# Nanobody substitutions against a TerB family protein

The target is a TerB family tellurite resistance protein from Burkholderiales.

Target sequence: MRKYPQNSPQSAARIIALTIVADGDLGQPELALLDELEVHAQLGLEREALHEVFDNFCADLLSGNRLVRSGDCPVDDYTLVELLDEIDAPALRRQVLDLCVRVAEADDHVADGESAVLVAAVAHWGLQHQMLRAVEAL

Starting nanobody, numbered sequentially along the chain: QVQLVESGGGLVQSGDSLRLSCTASGRGIRILSMGWYRQAPGKRRELVADILDDRNIFYADSVKGRFTISRDNTKDTVYLQMNSLKPEDTAVYYCNAILIRDLEDYWGKGTQVTVSS

All structures and outcomes here are computed predictions, untested by experiment.

## 1. Phe58→Met, Ile100→Asp, Leu103→Lys

Versus the starting design, this mutant was predicted to bind far more weakly, and it could not be placed reliably. In CDR2, Phe58 had rested against target His129. In CDR3, Leu103 had covered target Leu97 and Val101, while Ile100 grazed Val101, Ser115 and Leu118. Charges beside this largely hydrophobic surface were plausibly costly, though no substitution was isolated.

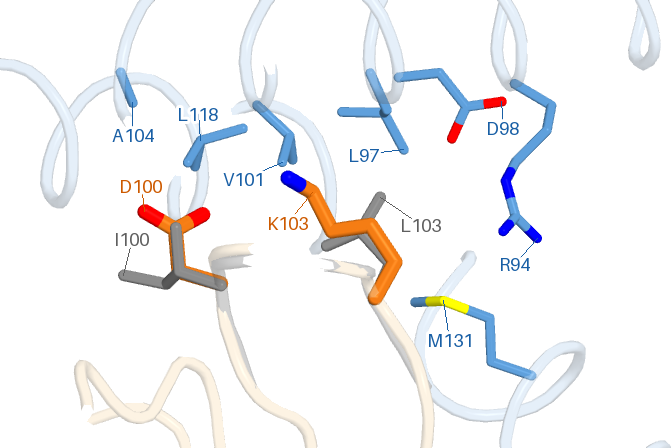
Leu103→Lys and Ile100→Asp overlaid on the earlier pose near target Leu97, Val101 and Leu118, with old side chains gray, new ones orange and target residues blue. In every panel, a dashed line is a polar contact in that particular model; the text goes by what most predictions agree on, which may be fewer bonds.

## 2. Ile98→Asn

Introducing Ile98→Asn was expected to leave binding about intact. This CDR3 isoleucine had leaned on target Met131, whereas asparagine found no lasting partner. Framework Leu47 also lost touch with target Leu132. Both contacts seemed dispensable, and the starting sequence remained the working design.

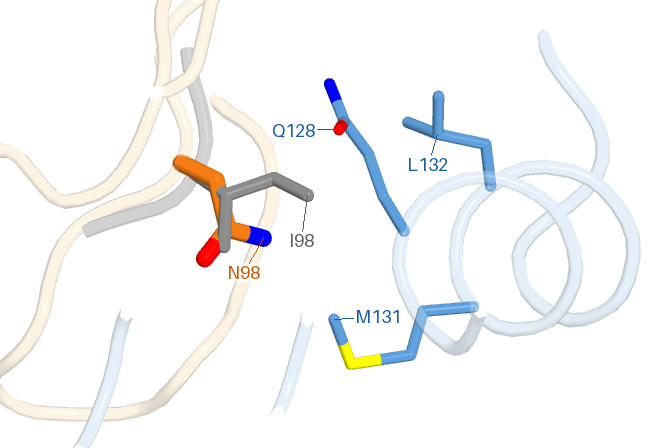
Ile98→Asn beside target Gln128, Met131 and Leu132.

## 3. Leu99→Ile

With Leu99→Ile applied, predicted binding stayed flat. Neither isomer at this CDR3 position consistently reached the target. Binder Leu52 gained contact with target Val119, and binder Ile98 with target Gln128, without evident benefit. Leu99 stayed.

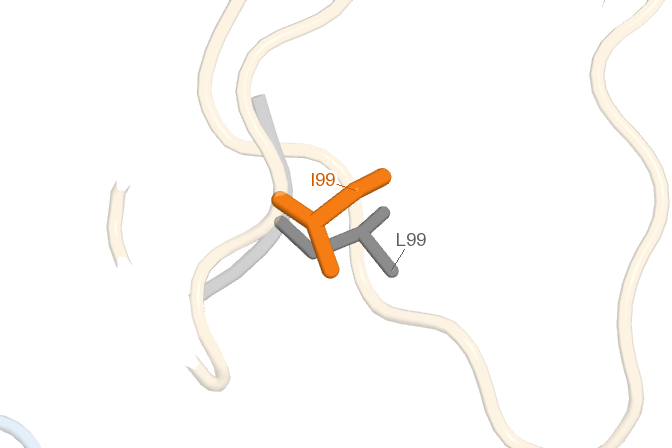
Leu99→Ile, with no target residue close enough to draw.

## 4. Asp53→Glu

The Asp53→Glu mutant's modelled grip was looser than before, and its placement uncertain. Asp53, in CDR2, had only brushed target Val119. A longer acidic side chain may have fitted the loop poorly, but that faint contact did not explain the loss. Asp53 was kept.

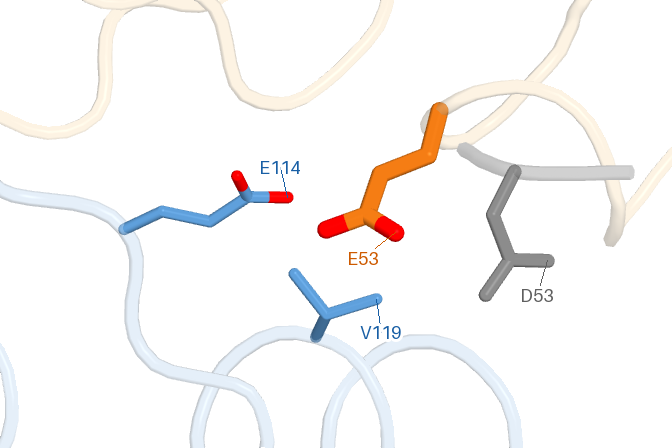
Asp53→Glu near target Glu114 and Val119.

## 5. Ser33→Ile, Ile98→Asn, Asp105→Ser

This mutant was a stronger predicted hit and became the working design. In CDR1, Ser33 had made no persistent contact, but isoleucine nestled against target Gln128, Met131 and Leu132, a sensible setting for a hydrophobic side chain. In CDR3, Asn98 only skimmed target Met131 and Leu132, while Ser105 settled against target Val135, which aspartate had merely grazed.

Elsewhere, binder Asp50 gained a hydrogen bond to target Gln128, Arg45 reached target Leu138, and Leu47 left target Leu132. Asn98 alone had been neutral, pointing toward the other substitutions or the combination.

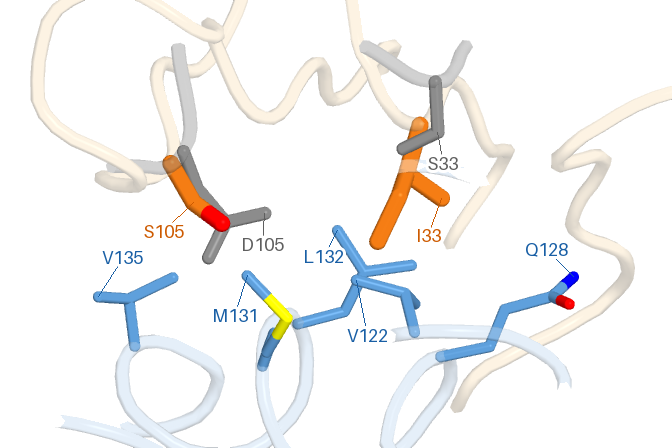
Asp105→Ser and Ser33→Ile with target Gln128, Met131, Leu132 and Val135.

## 6. Leu32→Val

Versus the working design, the Leu32→Val mutant was predicted to be a much weaker binder, with no dependable binding geometry. Leu32, in CDR1, had lain against target Leu118 and Val119. Valine is also hydrophobic, but its shorter, beta-branched shape probably suited this helix surface poorly. Leucine stayed.

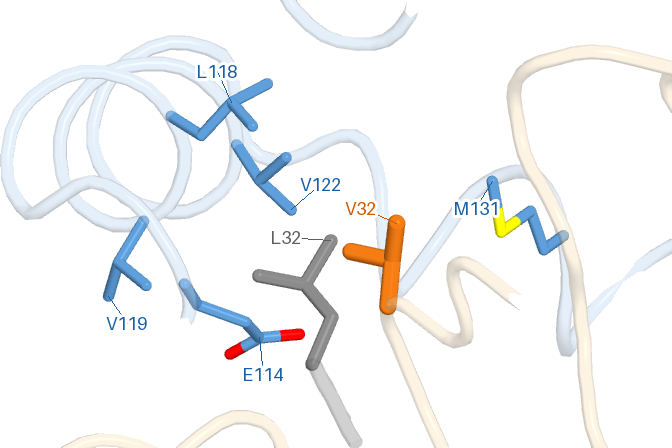
Leu32→Val facing target Leu118, Val119 and Val122.

## 7. Ile33→Ser

Introducing Ile33→Ser sharply lowered predicted binding and left the complex ill defined. The reversion removed the side chain that had spanned target Gln128, Met131 and Leu132. Because Asn98 and Ser105 remained, it isolated Ile33 as important in this background, presumably for burying nonpolar surface. Isoleucine was retained.

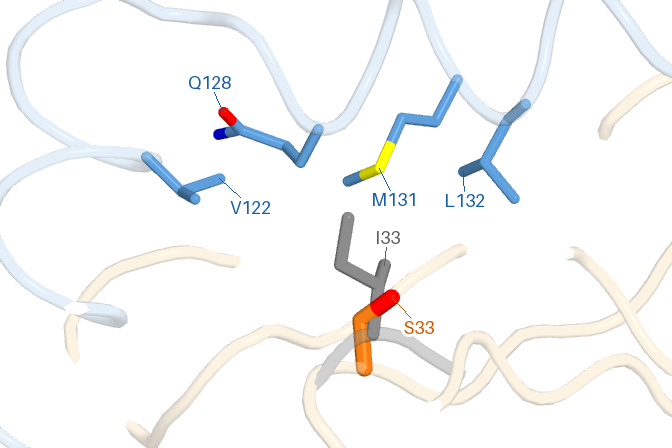
Ile33→Ser beside target Gln128, Met131 and Leu132.

## 8. Phe58→Asn

With Phe58→Asn applied, predicted binding went up, giving a new working design. The CDR2 ring had sat against target His129, while asparagine only brushed target Gln128. Framework Tyr37 now met His129 and hydrogen-bonded to it, suggesting that removing the ring admitted a better partner.

Binder Asn56 also regained contact with target Ala123. Against these gains, Asp50 and the Asn56 backbone lost hydrogen bonds to target Gln128, and Arg45 left target Leu138.

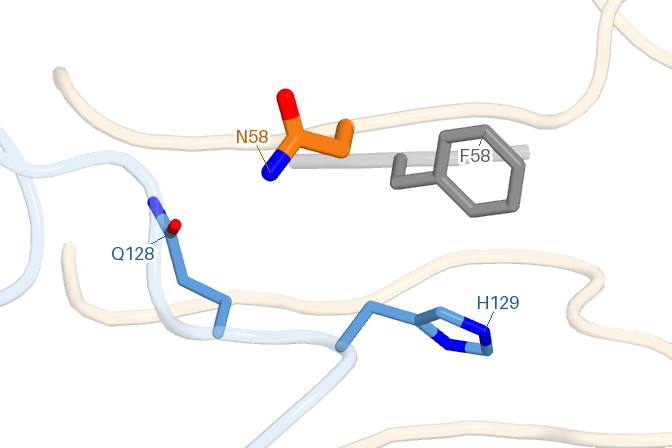
Phe58→Asn near target Gln128 and His129.

## 9. Asp50→Asn

The Asp50→Asn mutant's computed grip was far looser than before. Asp50, in CDR2, had pressed against target Gln128 and Leu132. Asparagine kept the Leu132 contact and hydrogen-bonded to Gln128, as did the binder's Asn56 backbone. These seemingly favorable contacts did not explain the result, a reminder that added hydrogen bonds need not improve a design. Asp50 stayed.

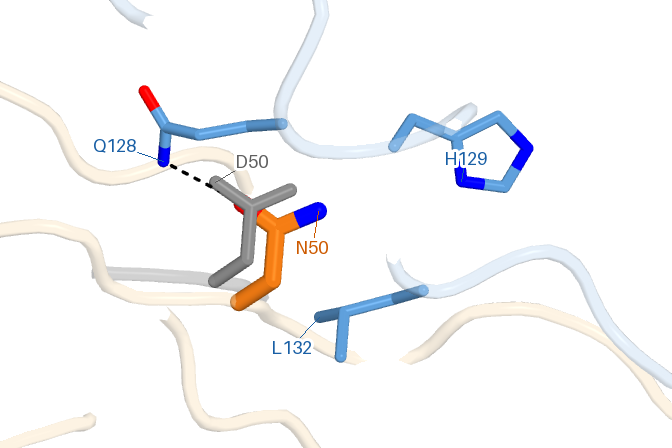
Asp50→Asn with target Gln128, His129 and Leu132.

## 10. Leu52→Tyr, Asn96→Thr, Asp102→Ala

This mutant was a much weaker predicted hit, lacking a credible pose, and was dropped. Leu52, in CDR2, had fitted among target Val122, Ala123 and Gln128. In CDR3, Asn96 had hydrogen-bonded to the backbone of target Leu132, and Asp102 had grazed target Arg94. Tyrosine may have crowded its site, or threonine fallen short of that backbone, but the effects could not be separated.

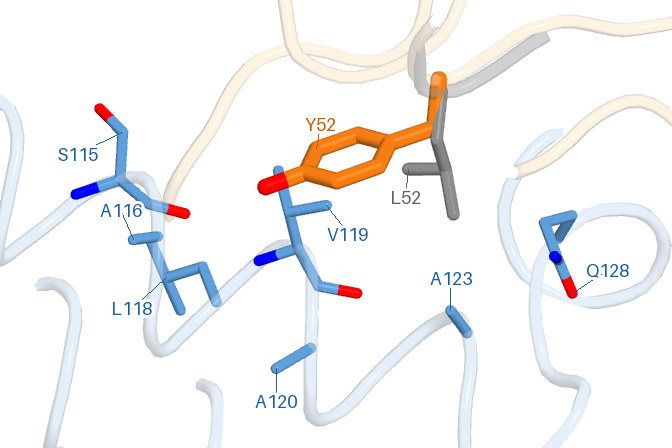
Leu52→Tyr overlaid on the earlier pose near target Val119, Ala123 and Gln128.

## 11. Met34→Trp

Versus the working design, the Met34→Trp mutant was predicted to be the stronger binder, and it was carried forward. Both residues at this CDR1 position made only marginal contact with target Leu132, and binder Asp50 lost its contacts with target Gln128 and Leu132. The interface offered no explanation. Position 34 usually points into a nanobody's core, so tryptophan may have acted by adjusting the loops.

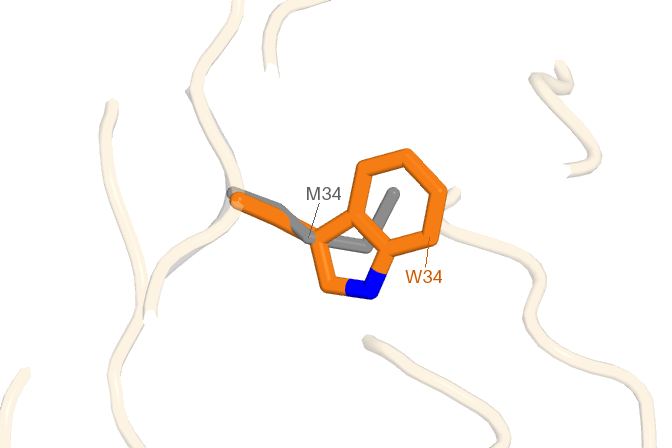
Met34→Trp, with no target residue near enough to show.

## 12. Ile33→Asn, Leu52→Ser, Asn56→Asp

Introducing these substitutions greatly lowered predicted binding, leaving no trustworthy pose. Ile33 had covered target Gln128, Met131 and Leu132, and Leu52 had covered target Val119, Val122, Ala123 and Gln128. Asn56, in CDR2, had touched target Ala123. Polar replacements probably matched these mostly nonpolar surfaces badly, consistent with the Ile33→Ser mutant, although blame could not be divided. None was kept.

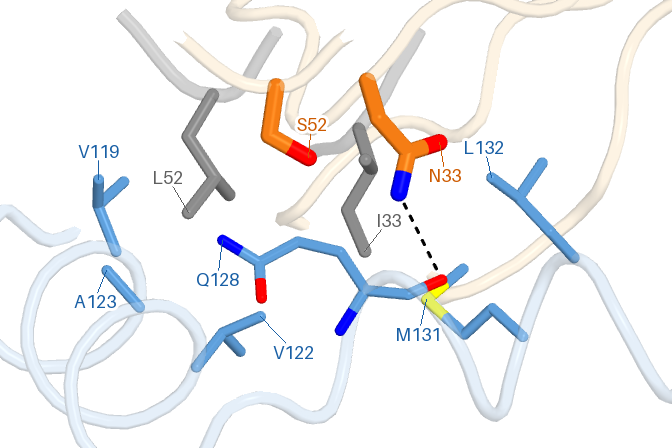
Ile33→Asn and Leu52→Ser with target Val122, Ala123, Gln128, Met131 and Leu132.

## 13. Leu52→Phe

With Leu52→Phe applied, predicted binding fell steeply and the nanobody's position became uncertain. Phenylalanine preserved hydrophobicity, so its larger, flat ring probably misfitted the site that leucine had occupied among target Val119, Val122, Ala123 and Gln128. The poor mutants containing tyrosine or serine here were also compatible with a narrow shape preference. Leu52 remained.

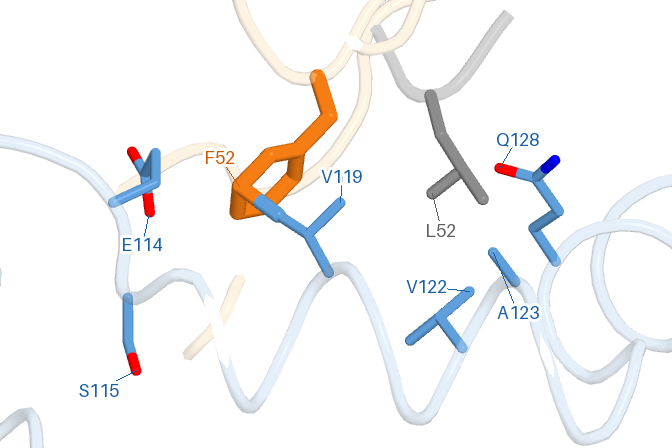
Leu52→Phe facing target Val119, Val122, Ala123 and Gln128.

## 14. Leu99→Ile

In this newer background, the Leu99→Ile mutant's predicted grip was no tighter or looser than before. Again, neither side chain engaged the target consistently, which probably explained the indifference. Leucine stayed.

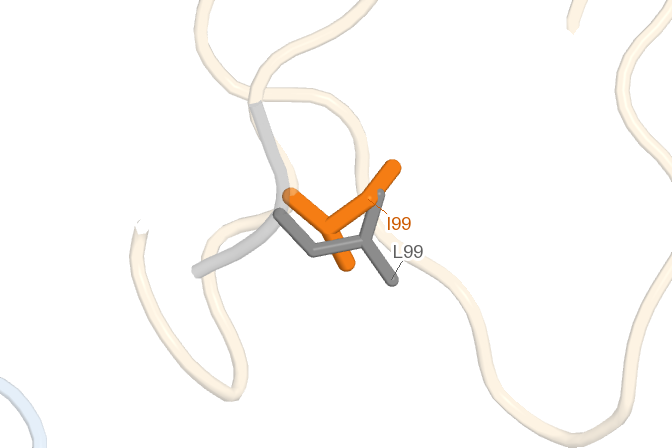
Leu99→Ile, without any target residue within drawing range.

## 15. Gly35→Leu, Ile100→Val, Leu103→Ile

This mutant was a far weaker predicted hit, with an unreliable pose, and was set aside. Gly35, in CDR1, had lain just within reach of target Leu132, perhaps leaving little room for a side chain. Ile100 had skimmed target Val101, Glu105, Ser115 and Leu118, while Leu103 had rested on target Leu97, Val101 and Met131. No charge was added, so shape was a likely problem, at an undetermined position.

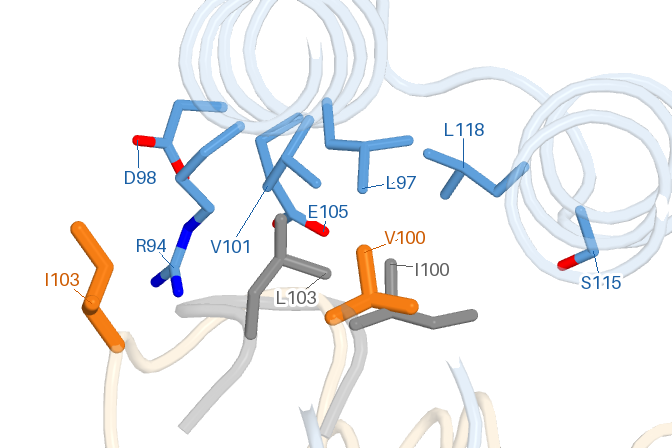
Leu103→Ile and Ile100→Val overlaid on the earlier pose near target Leu97, Val101 and Leu118.

## 16. Asn56→Tyr

Versus the working design, the Asn56→Tyr mutant was predicted to bind about equally well. Tyrosine kept asparagine's contact with target Ala123 and extended to Val119. Binder Asp53 also reached target Val119, and Asp50 regained target Leu132, but Leu32 lost its hold on target Leu118 and Val119. Gains and losses may have cancelled, and Asn56 was retained.

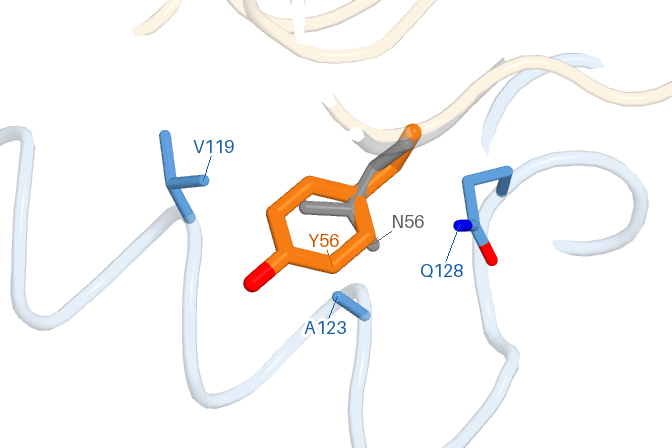
Asn56→Tyr beside target Val119, Ala123 and Gln128.

## 17. Arg30→Lys

Introducing Arg30→Lys was expected to leave binding essentially unchanged. In CDR1, Arg30 had formed a salt bridge with target Glu105 in the starting design, but by now only grazed target Ala111 and Ser115. Lysine kept the charge and brushed Ala111, so little seemed at stake. Arginine stayed.

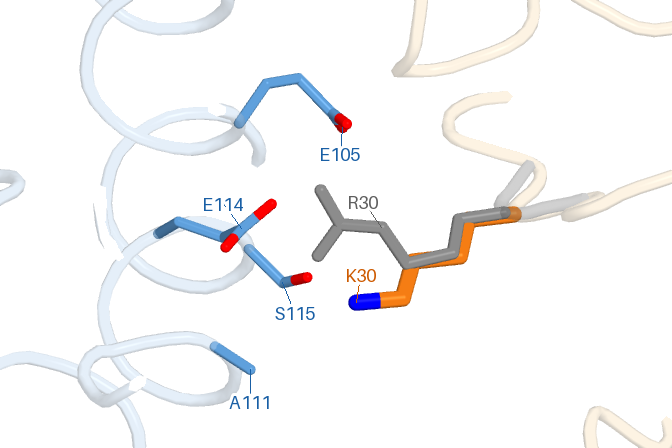
Arg30→Lys near target Glu105, Ala111 and Ser115.

## What the predictions favor

The best design was mutant 11, carrying Ser33→Ile, Met34→Trp, Phe58→Asn, Ile98→Asn and Asp105→Ser. It had a confidently modelled interface and was predicted to bind far better than the start.

Final sequence: QVQLVESGGGLVQSGDSLRLSCTASGRGIRILIWGWYRQAPGKRRELVADILDDRNINYADSVKGRFTISRDNTKDTVYLQMNSLKPEDTAVYYCNANLIRDLESYWGKGTQVTVSS

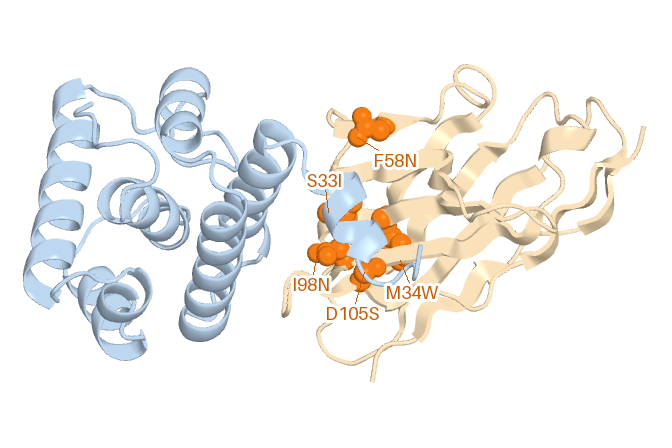
The final complex, with the target pale blue, the binder pale orange and side chains that differ from the start as orange spheres.

The predictions favored well-fitted aliphatic side chains against the target's helices: Leu32 on target Leu118 and Val119, Ile33 on target Gln128, Met131 and Leu132, and Leu52 on target Val119, Val122, Ala123 and Gln128. Leu103 covered target Leu97, Val101 and Met131, though it was never changed alone.

Polar contacts surrounded these. Binder Tyr37 hydrogen-bonded to target His129, Asn96 and Ser105 bonded to the backbone of target Leu132, and Glu104 formed a salt bridge with target Arg94. The models also preferred asparagine to phenylalanine at binder position 58 and, for unclear reasons, tryptophan at 34 and aspartate at 50 and 53. Positions 30, 56, 98 and 99 tolerated the single substitutions tried.

The predictions argued against shortening Leu32, making Ile33 small and polar, or putting a ring at position 52. Less certainly, they disfavored charges at binder positions 100 and 103 and bulk at 35.